The target is a TfoX N-terminal domain-containing protein from the Parcubacteria group.

Target sequence, possibly one domain of the protein: MSTSAEYTDYVLDQLSSLGVIHTSKMFGGVLLIIYGTQLGVIIEDILYFKVTAPELQTKLQTQGSQQFTYTRKDKEEPVVIKNWWSVPEEILEDRDKVVDLANITLGREDL

Starting antibody Fv, with the heavy (H:) and light (L:) chains each numbered sequentially: VH: DVQLQESGPSLVKPSQTLSLTCSVTGDVDSVLYWSWIRKFPGNRLEYMGYVHFEGNANYNPSLKSRISITRDTSKNQYYLDLNSVTTEDTATYYCANDDLEYWGQGTLVTVSA VL: DIVLTQSPATLSVTPGNSVSLSCRASQSIYVALHWYQQKSHESPRLLIKYTKYLESGIPSRFSGSGSGTDFTLSINSVETEDFGMYFCQQSFTHPATFGGGTKLEIK

Modelled complex:
Amino acid sequence: MSTSAEYTDYVLDQLSSLGVIHTSKMFGGVLLIIYGTQLGVIIEDILYFKVTAPELQTKLQTQGSQQFTYTRKDKEEPVVIKNWWSVPEEILEDRDKVVDLANITLGREDL
Amino acid sequence: DVQLQESGPSLVKPSQTLSLTCSVTGDVDSVLYWSWIRKFPGNRLEYMGYVHFEGNANYNPSLKSRISITRDTSKNQYYLDLNSVTTEDTATYYCANDDLEYWGQGTLVTVSA
Amino acid sequence: DIVLTQSPATLSVTPGNSVSLSCRASQSIYVALHWYQQKSHESPRLLIKYTKYLESGIPSRFSGSGSGTDFTLSINSVETEDFGMYFCQQSFTHPATFGGGTKLEIK
Repeated sequence: MSTSAEYTDYVLDQLSSLGVIHTSKMFGGVLLIIYGTQLGVIIEDILYFKVTAPELQTKLQTQGSQQFTYTRKDKEEPVVIKNWWSVPEEILEDRDKVVDLANITLGREDL
Repeated sequence: DVQLQESGPSLVKPSQTLSLTCSVTGDVDSVLYWSWIRKFPGNRLEYMGYVHFEGNANYNPSLKSRISITRDTSKNQYYLDLNSVTTEDTATYYCANDDLEYWGQGTLVTVSA
Repeated sequence: DIVLTQSPATLSVTPGNSVSLSCRASQSIYVALHWYQQKSHESPRLLIKYTKYLESGIPSRFSGSGSGTDFTLSINSVETEDFGMYFCQQSFTHPATFGGGTKLEIK
């Protein structure tokens, strides 16, 4: 599976006020790194943030966010990646909202 | 939940490579990357680095020229290699999950001639 | 690297009294500060993440506060099982770093 350069450029533009975001290719996607820490990942043109706080996970779920899942060939059931949550399109499209969300996930702001 | 266990030699000679294994069980497929941390005599903790389940690693810059963290996902094992050790590398070595929520029991490695 | 300075190095307390442990960062880490307990011959145990959020199974007598550079772990009415080492850890920037620890011991 692949992630388009156009989508990656769009995400980086929406997040540009956070500071310098480095990208690293990983199997199947693009890892986003800021100040050496993992911000999130883009897989199949979907942005996921690393969200570890349960209260934020619940809030995102009510806004239509879903955990990242994938299928391993040696398993019948999808594997759920607990801490990667999709950024809802309504949030991603609003530069202020997506930056606010990123700052919360980075521990720069409270929920 | 995940369970982690470190294994490897407890004594390594200076200039040799320290090699440790972290064996993991439980809900291991939900963990994105696995970390190595060490605790020196005197209670100083140092984050050493991690390896992503896809094989990419990221190291503490202080160790980057000497450290290698790798994995074998078919065995659910994660490996630490630290080259050119000195007595200053004597420490208890831990592996942990991506959120540093679950830690192994630790293994003391002494570097001595 | 971000330096975390914990004080005091040792804190003697009679069970039943309350204590506060300090962690100060060399630059702002906002709220990206976590607290661990480590008892003799045990692995570190995560107590609090992101300054104030208790991990599951951690007694409510533990609490955390602070932001920016100044953080506090509080233990209300210390119990005998609380004695041991306490470490703070920042996740704001790579590499993650730990404080030098505070030893909580019986007075």

All structures and outcomes described here are computational predictions of the binding interface, not measurements.

The first candidate is H:D99Y + L:Y50E, and against the starting design the predicted advantage in binding goes to the start. The pair takes an acid out of CDR-H3 and puts one into CDR-L2, while an aromatic ring moves the other way. Neither antibody settles reliably on the target, so we cannot trace the loss to a contact or to either mutation. The start remains the working design.

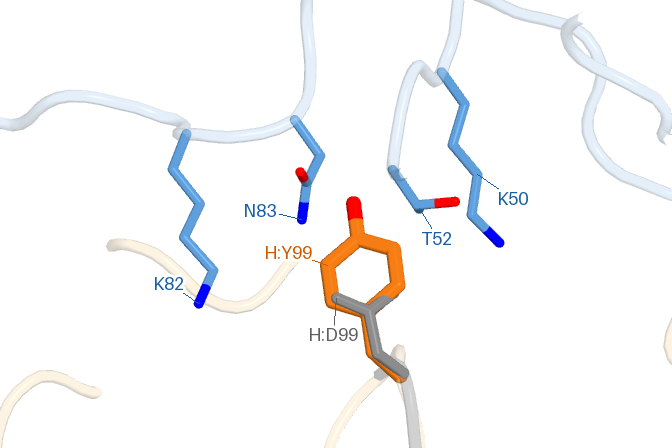
H:D99Y near target K50, T52, K82 and N83, with the old side chain gray, the new one orange and target residues blue, as in all the close-ups. In every panel, a dashed line is a polar contact in that particular model; the text follows the consensus of the predictions, so the two can differ.

H:D99R on its own is predicted to be unfavorable for binding. It replaces a short acid in CDR-H3 with a long base. The placement is still too uncertain to identify a partner, but two losses at this position suggest that the aspartate's charge or small size is worth keeping.

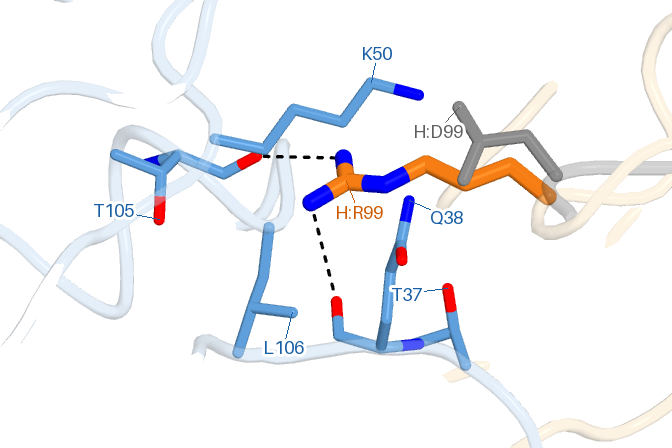
H:D99R with target T37, Q38, K50, T105 and L106, the old binder superposed on the new pose.

Swapped into the working design, H:E54V does not alter predicted binding. Valine removes a charge from CDR-H2 and offers a small, branched hydrophobic group instead. The docking stays unresolved, there is no sign that the glutamate side chain matters, and the mutation is left behind.

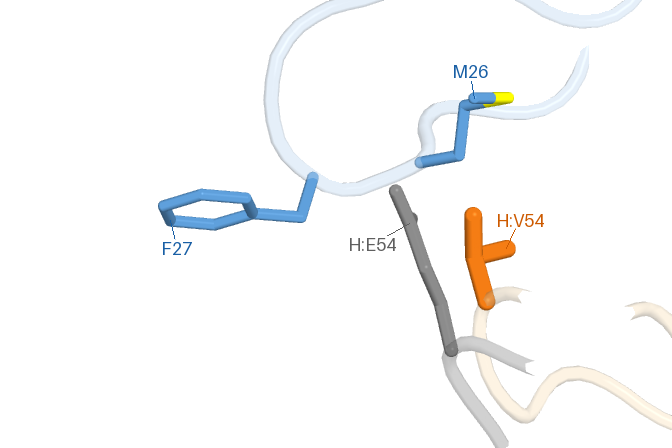
H:E54V beside target M26 and F27.

Carrying H:E101Y, the antibody is about unchanged in modelled binding. Trading this CDR-H3 acid for a ring is a substantial chemical change, but it yields no dependable binding mode to interpret. We keep the glutamate.

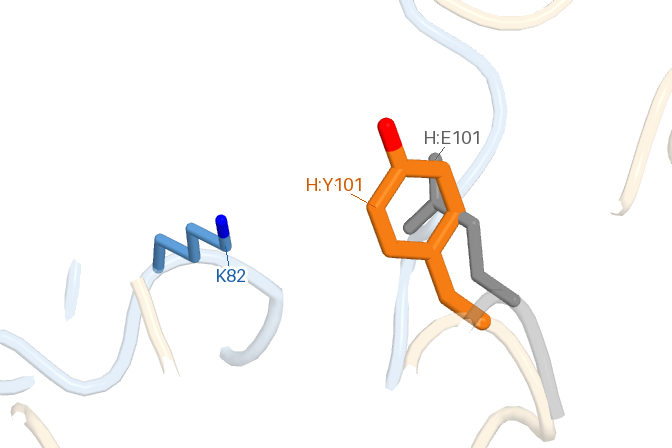
H:E101Y beside target K82.

The candidate H:D99K + L:Y30R + L:A32T is predicted to be a compromised binder. It adds positive charge to CDR-H3 and CDR-L1 and enlarges a small CDR-L1 side chain. With the geometry undefined, we cannot separate the three effects, although the result agrees with the earlier losses on replacing H:D99. None is retained.

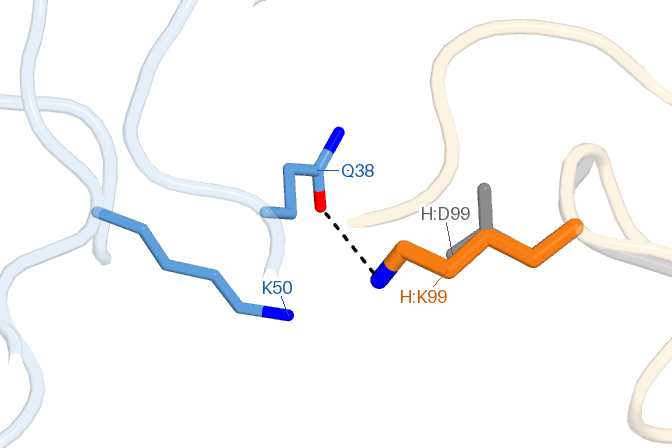
H:D99K with target Q38 and K50, the old binder superposed on the new pose.

After H:L32Y + H:D98F + L:Y30F, the expected affinity is lower. Rings replace a leucine in CDR-H1 and an aspartate in CDR-H3, and the CDR-L1 tyrosine loses its hydroxyl. The extra aromatic surface does not anchor the antibody in any one place, so there are no trustworthy contacts to explain the drop.

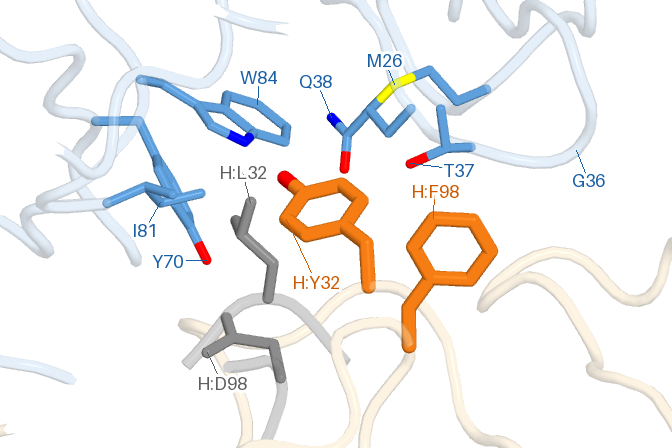
H:L32Y and H:D98F among target M26, G36, T37, Q38, Y70, I81 and W84.

Comparing H:D98W with the working design, the computed advantage lies with the working design. This time the CDR-H3 position changes alone, and it receives the largest side chain available. The model cannot show a clash with any certainty, but losses with both phenylalanine and tryptophan suggest there is little room here.

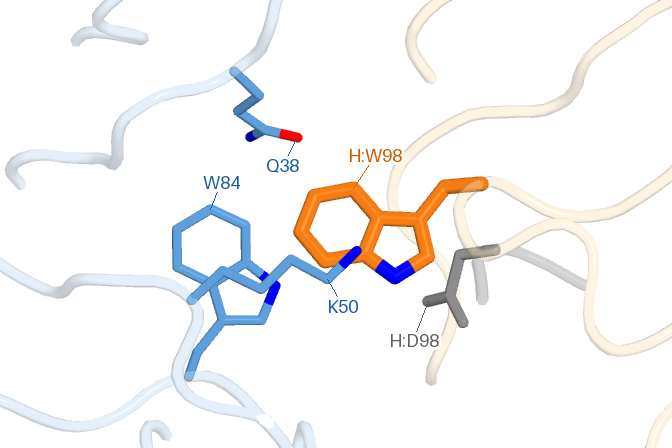
H:D98W with target Q38, K50 and W84.

H:L32I + H:Y33F + L:Y53T is unfavorable for predicted binding. In CDR-H1, the branch of an aliphatic side chain moves closer to the backbone and a tyrosine loses its hydrogen-bonding group, while CDR-L2 gives up a ring. Any of these could be costly, and the uncertain docking does not say which. All three are dropped.

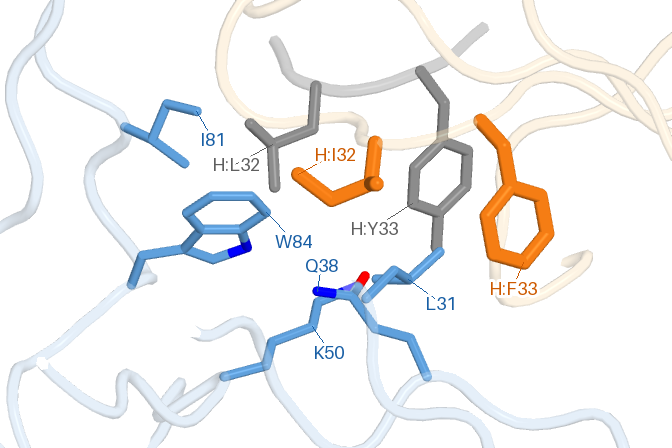
H:L32I and H:Y33F with target L31, Q38, K50, I81 and W84.

Introducing H:N58L leaves modelled binding essentially where it was. A polar amide in CDR-H2 becomes a hydrophobic group of similar size, with no credible target contact before or after. The starting sequence is still the working design.

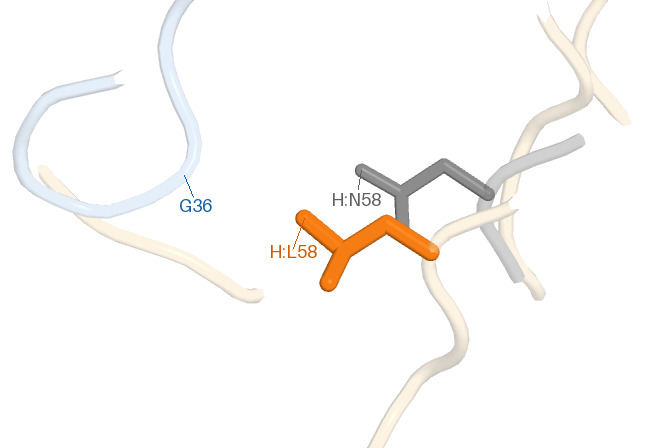
H:N58L beside target G36.

With H:F53L + H:E101D, the antibody is predicted to bind better than the working design. Now there is an interface we can read. H:L53 in CDR-H2 rests against target F27, a natural pairing of an aliphatic side chain with an aromatic loop residue. H:D101 keeps the negative charge on a shorter side chain and has no consistent target partner. That makes it tempting to credit the leucine, but the two arrive together, and the aspartate could act indirectly through the shape of CDR-H3. Both enter the working design.

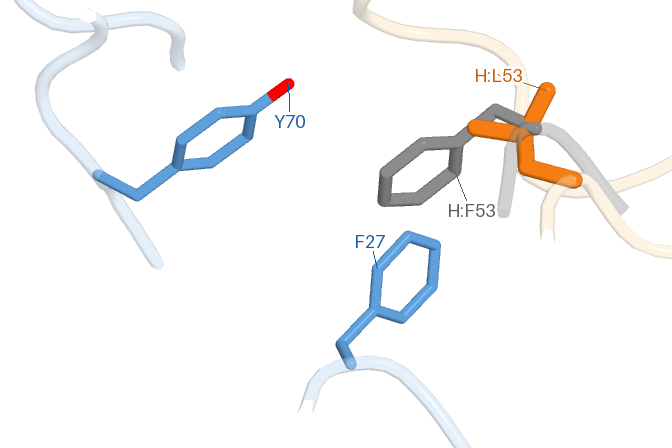
H:F53L with target F27 and Y70.

The candidate H:H52D + H:L53F behaves in the prediction as a poorer binder. In the working design, H:H52 lies against target M26 and L31 and hydrogen-bonds to Q38, while H:L53 touches F27. With an aspartate at the first position and the original phenylalanine back at the second, the antibody no longer docks convincingly. A plausible reading is that a small charged group cannot stand in for the histidine ring on that hydrophobic surface, though the reversion may also contribute. The pair is not adopted.

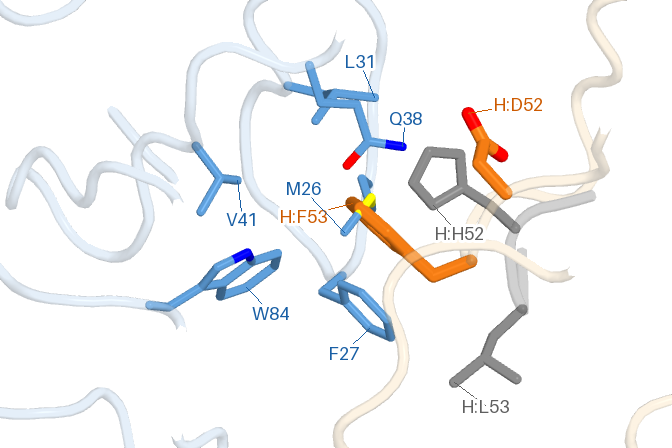
H:H52D and H:L53F with target M26, F27, L31, Q38, V41 and W84, the variant superposed on the earlier design's pose.

After H:D29W + H:H52D + H:L53F, the predicted affinity is far higher. In CDR-H1, H:D29 lay against target R72 and V79 and formed salt bridges with R72 and K75. The tryptophan gives these up and packs against F27. H:D52 hydrogen-bonds to target S24, away from the histidine's old partners, and H:F53 covers both M26 and F27. The neighbors move too. H:L32 leaves F27 for L31 and V41, H:E54 exchanges its M26 contact for a hydrogen bond to S24, and H:D99 loses one to N83.

This candidate differs from the previous one only by H:D29W, so in this background the tryptophan turns a loss into a large gain. It seems to reseat the heavy chain, bringing rings onto the hydrophobic residues and letting H:D52 find a polar partner. We do not know whether it would do as much without the CDR-H2 mutations. All three are carried forward.

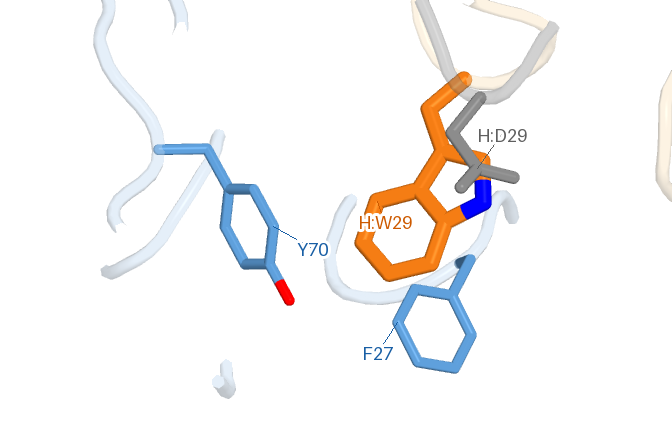
H:D29W with target F27 and Y70, the old binder superposed on the new pose.

Setting L:I29V + L:Y30R + L:Y53F against the working design gives a predicted tie. L:V29 only grazes target G107, as the isoleucine did. L:R30 preserves the tyrosine's packing against R108 and adds a hydrogen bond to that residue's backbone. L:F53 still covers T52, A53 and P54 but loses both the packing and the hydrogen bond with E55, at the start of a target helix.

On the heavy chain, H:Y33 gains a hydrogen bond to the Q38 backbone, H:Y50 meets G36 and H:D52 packs against S24. Meanwhile H:L32 leaves V41, and H:E54 and H:N56 lose hydrogen bonds to S24. The gains and losses may simply cancel, and the light chain stays as it was.

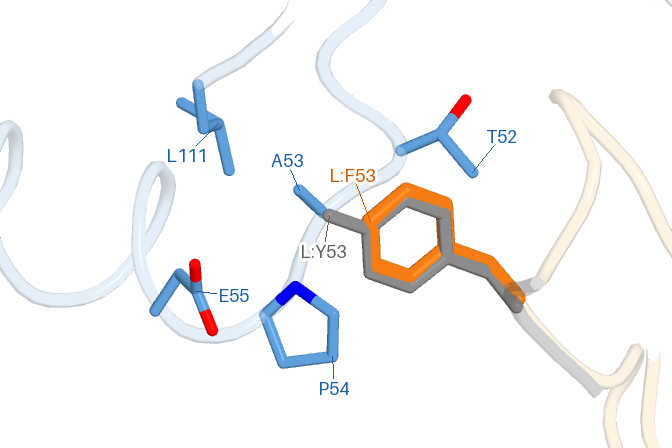
L:Y53F with target T52, A53, P54, E55 and L111.

H:D98G is predicted to be favorable for binding. The aspartate formed a salt bridge with target K50, whereas glycine only brushes G36, so the local contacts alone would suggest a loss. Hydrogen bonds from H:D52 and H:E54 to S24 also go, as does the contact between H:L32 and V41. However, H:W29 now reaches target M26, I43 and F68.

Removing the side chain probably gives CDR-H3 the room or flexibility to let the tryptophan settle more deeply. That would fit the earlier losses with large rings at H:98, although those came in a different background. The glycine joins the working design.

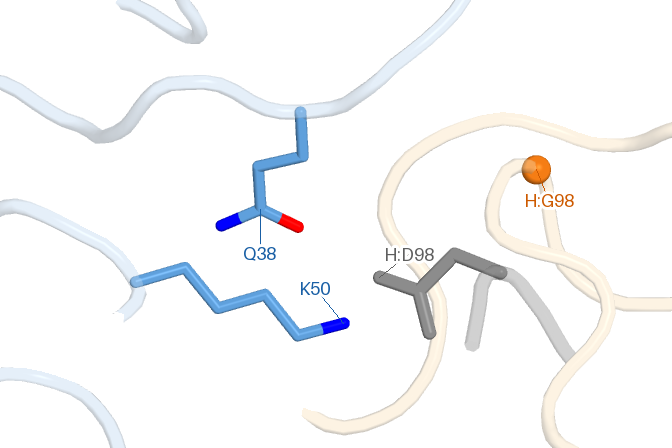
H:D98G with target Q38 and K50.

Placed in the working design, H:E54G makes no appreciable difference to computed binding. The glutamate packs along the target strand at S24 and K25 and hydrogen-bonds to the K25 backbone. Glycine loses these contacts but keeps the hydrogen bond from its own backbone to S24, and H:D52 regains a bond to S24. Together with the neutral valine substitution, this suggests that the main chain matters more here than the side chain. H:E54 stays.

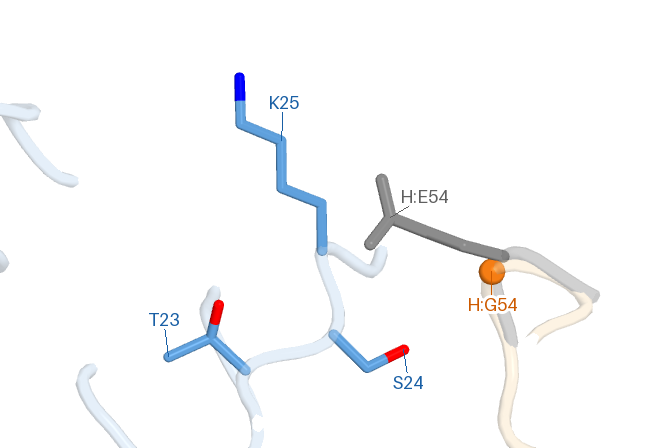
H:E54G with target T23, S24 and K25.

The best design overall carries H:D29W + H:H52D + H:D98G + H:E101D, with H:F53 restored and the light chain unchanged. It is predicted to bind far better than the start, and its interface is modelled with confidence.

Final sequence: VH: DVQLQESGPSLVKPSQTLSLTCSVTGDVWSVLYWSWIRKFPGNRLEYMGYVDFEGNANYNPSLKSRISITRDTSKNQYYLDLNSVTTEDTATYYCANGDLDYWGQGTLVTVSA VL: DIVLTQSPATLSVTPGNSVSLSCRASQSIYVALHWYQQKSHESPRLLIKYTKYLESGIPSRFSGSGSGTDFTLSINSVETEDFGMYFCQQSFTHPATFGGGTKLEIK

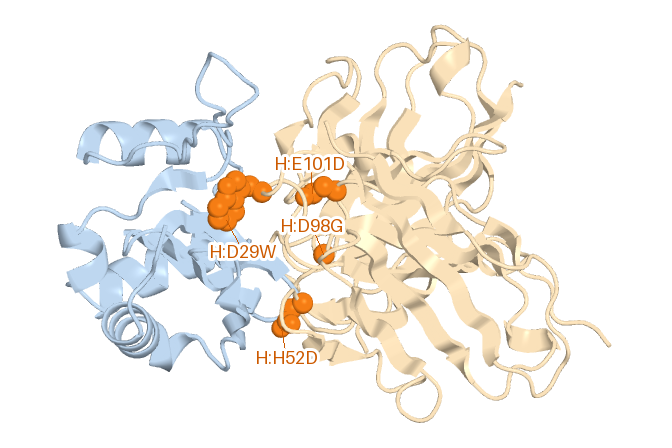
The final complex, with the target pale blue, the binder pale orange and the side chains that differ from the start shown as orange spheres.

What the predictions favor most clearly against this target is a large aromatic side chain at H:29, lying on the hydrophobic surface formed by target M26, I43, F68, Y70, I81 and W84. Nonpolar neighbors extend that cover, with H:L32 on M26, L31 and W84, H:F53 on M26 and F27, and H:Y50 on I33. H:Y33 packs against L31, I33 and Q38 and hydrogen-bonds to the backbone of G36 and Q38. At the edge, H:D27 pairs with R72 and hydrogen-bonds to Y70. Target S24 takes backbone hydrogen bonds from H:53 and H:54, and the side chain at H:54 appears free to vary.

In CDR-H3, the models favor glycine at H:98 followed by short acids, since both H:D99 and H:D101 end up in salt bridges with target K50. The light chain holds a second patch, though no mutation shows how much each contact is worth. L:V31 and L:A32 make backbone hydrogen bonds with G107, and the rings of L:Y30 and L:F92 lie against R108. L:Y50 covers T52, L106 and G107, and L:Y53 spans T52 to E55.

The predictions argue against bulky rings at H:98, against a base or a ring in place of H:D99, and against combining H:D52 with H:F53 unless the tryptophan is present at H:29. They also suggest that a salt bridge is worth giving up on this target when doing so lets the heavy chain cover the hydrophobic surface more fully.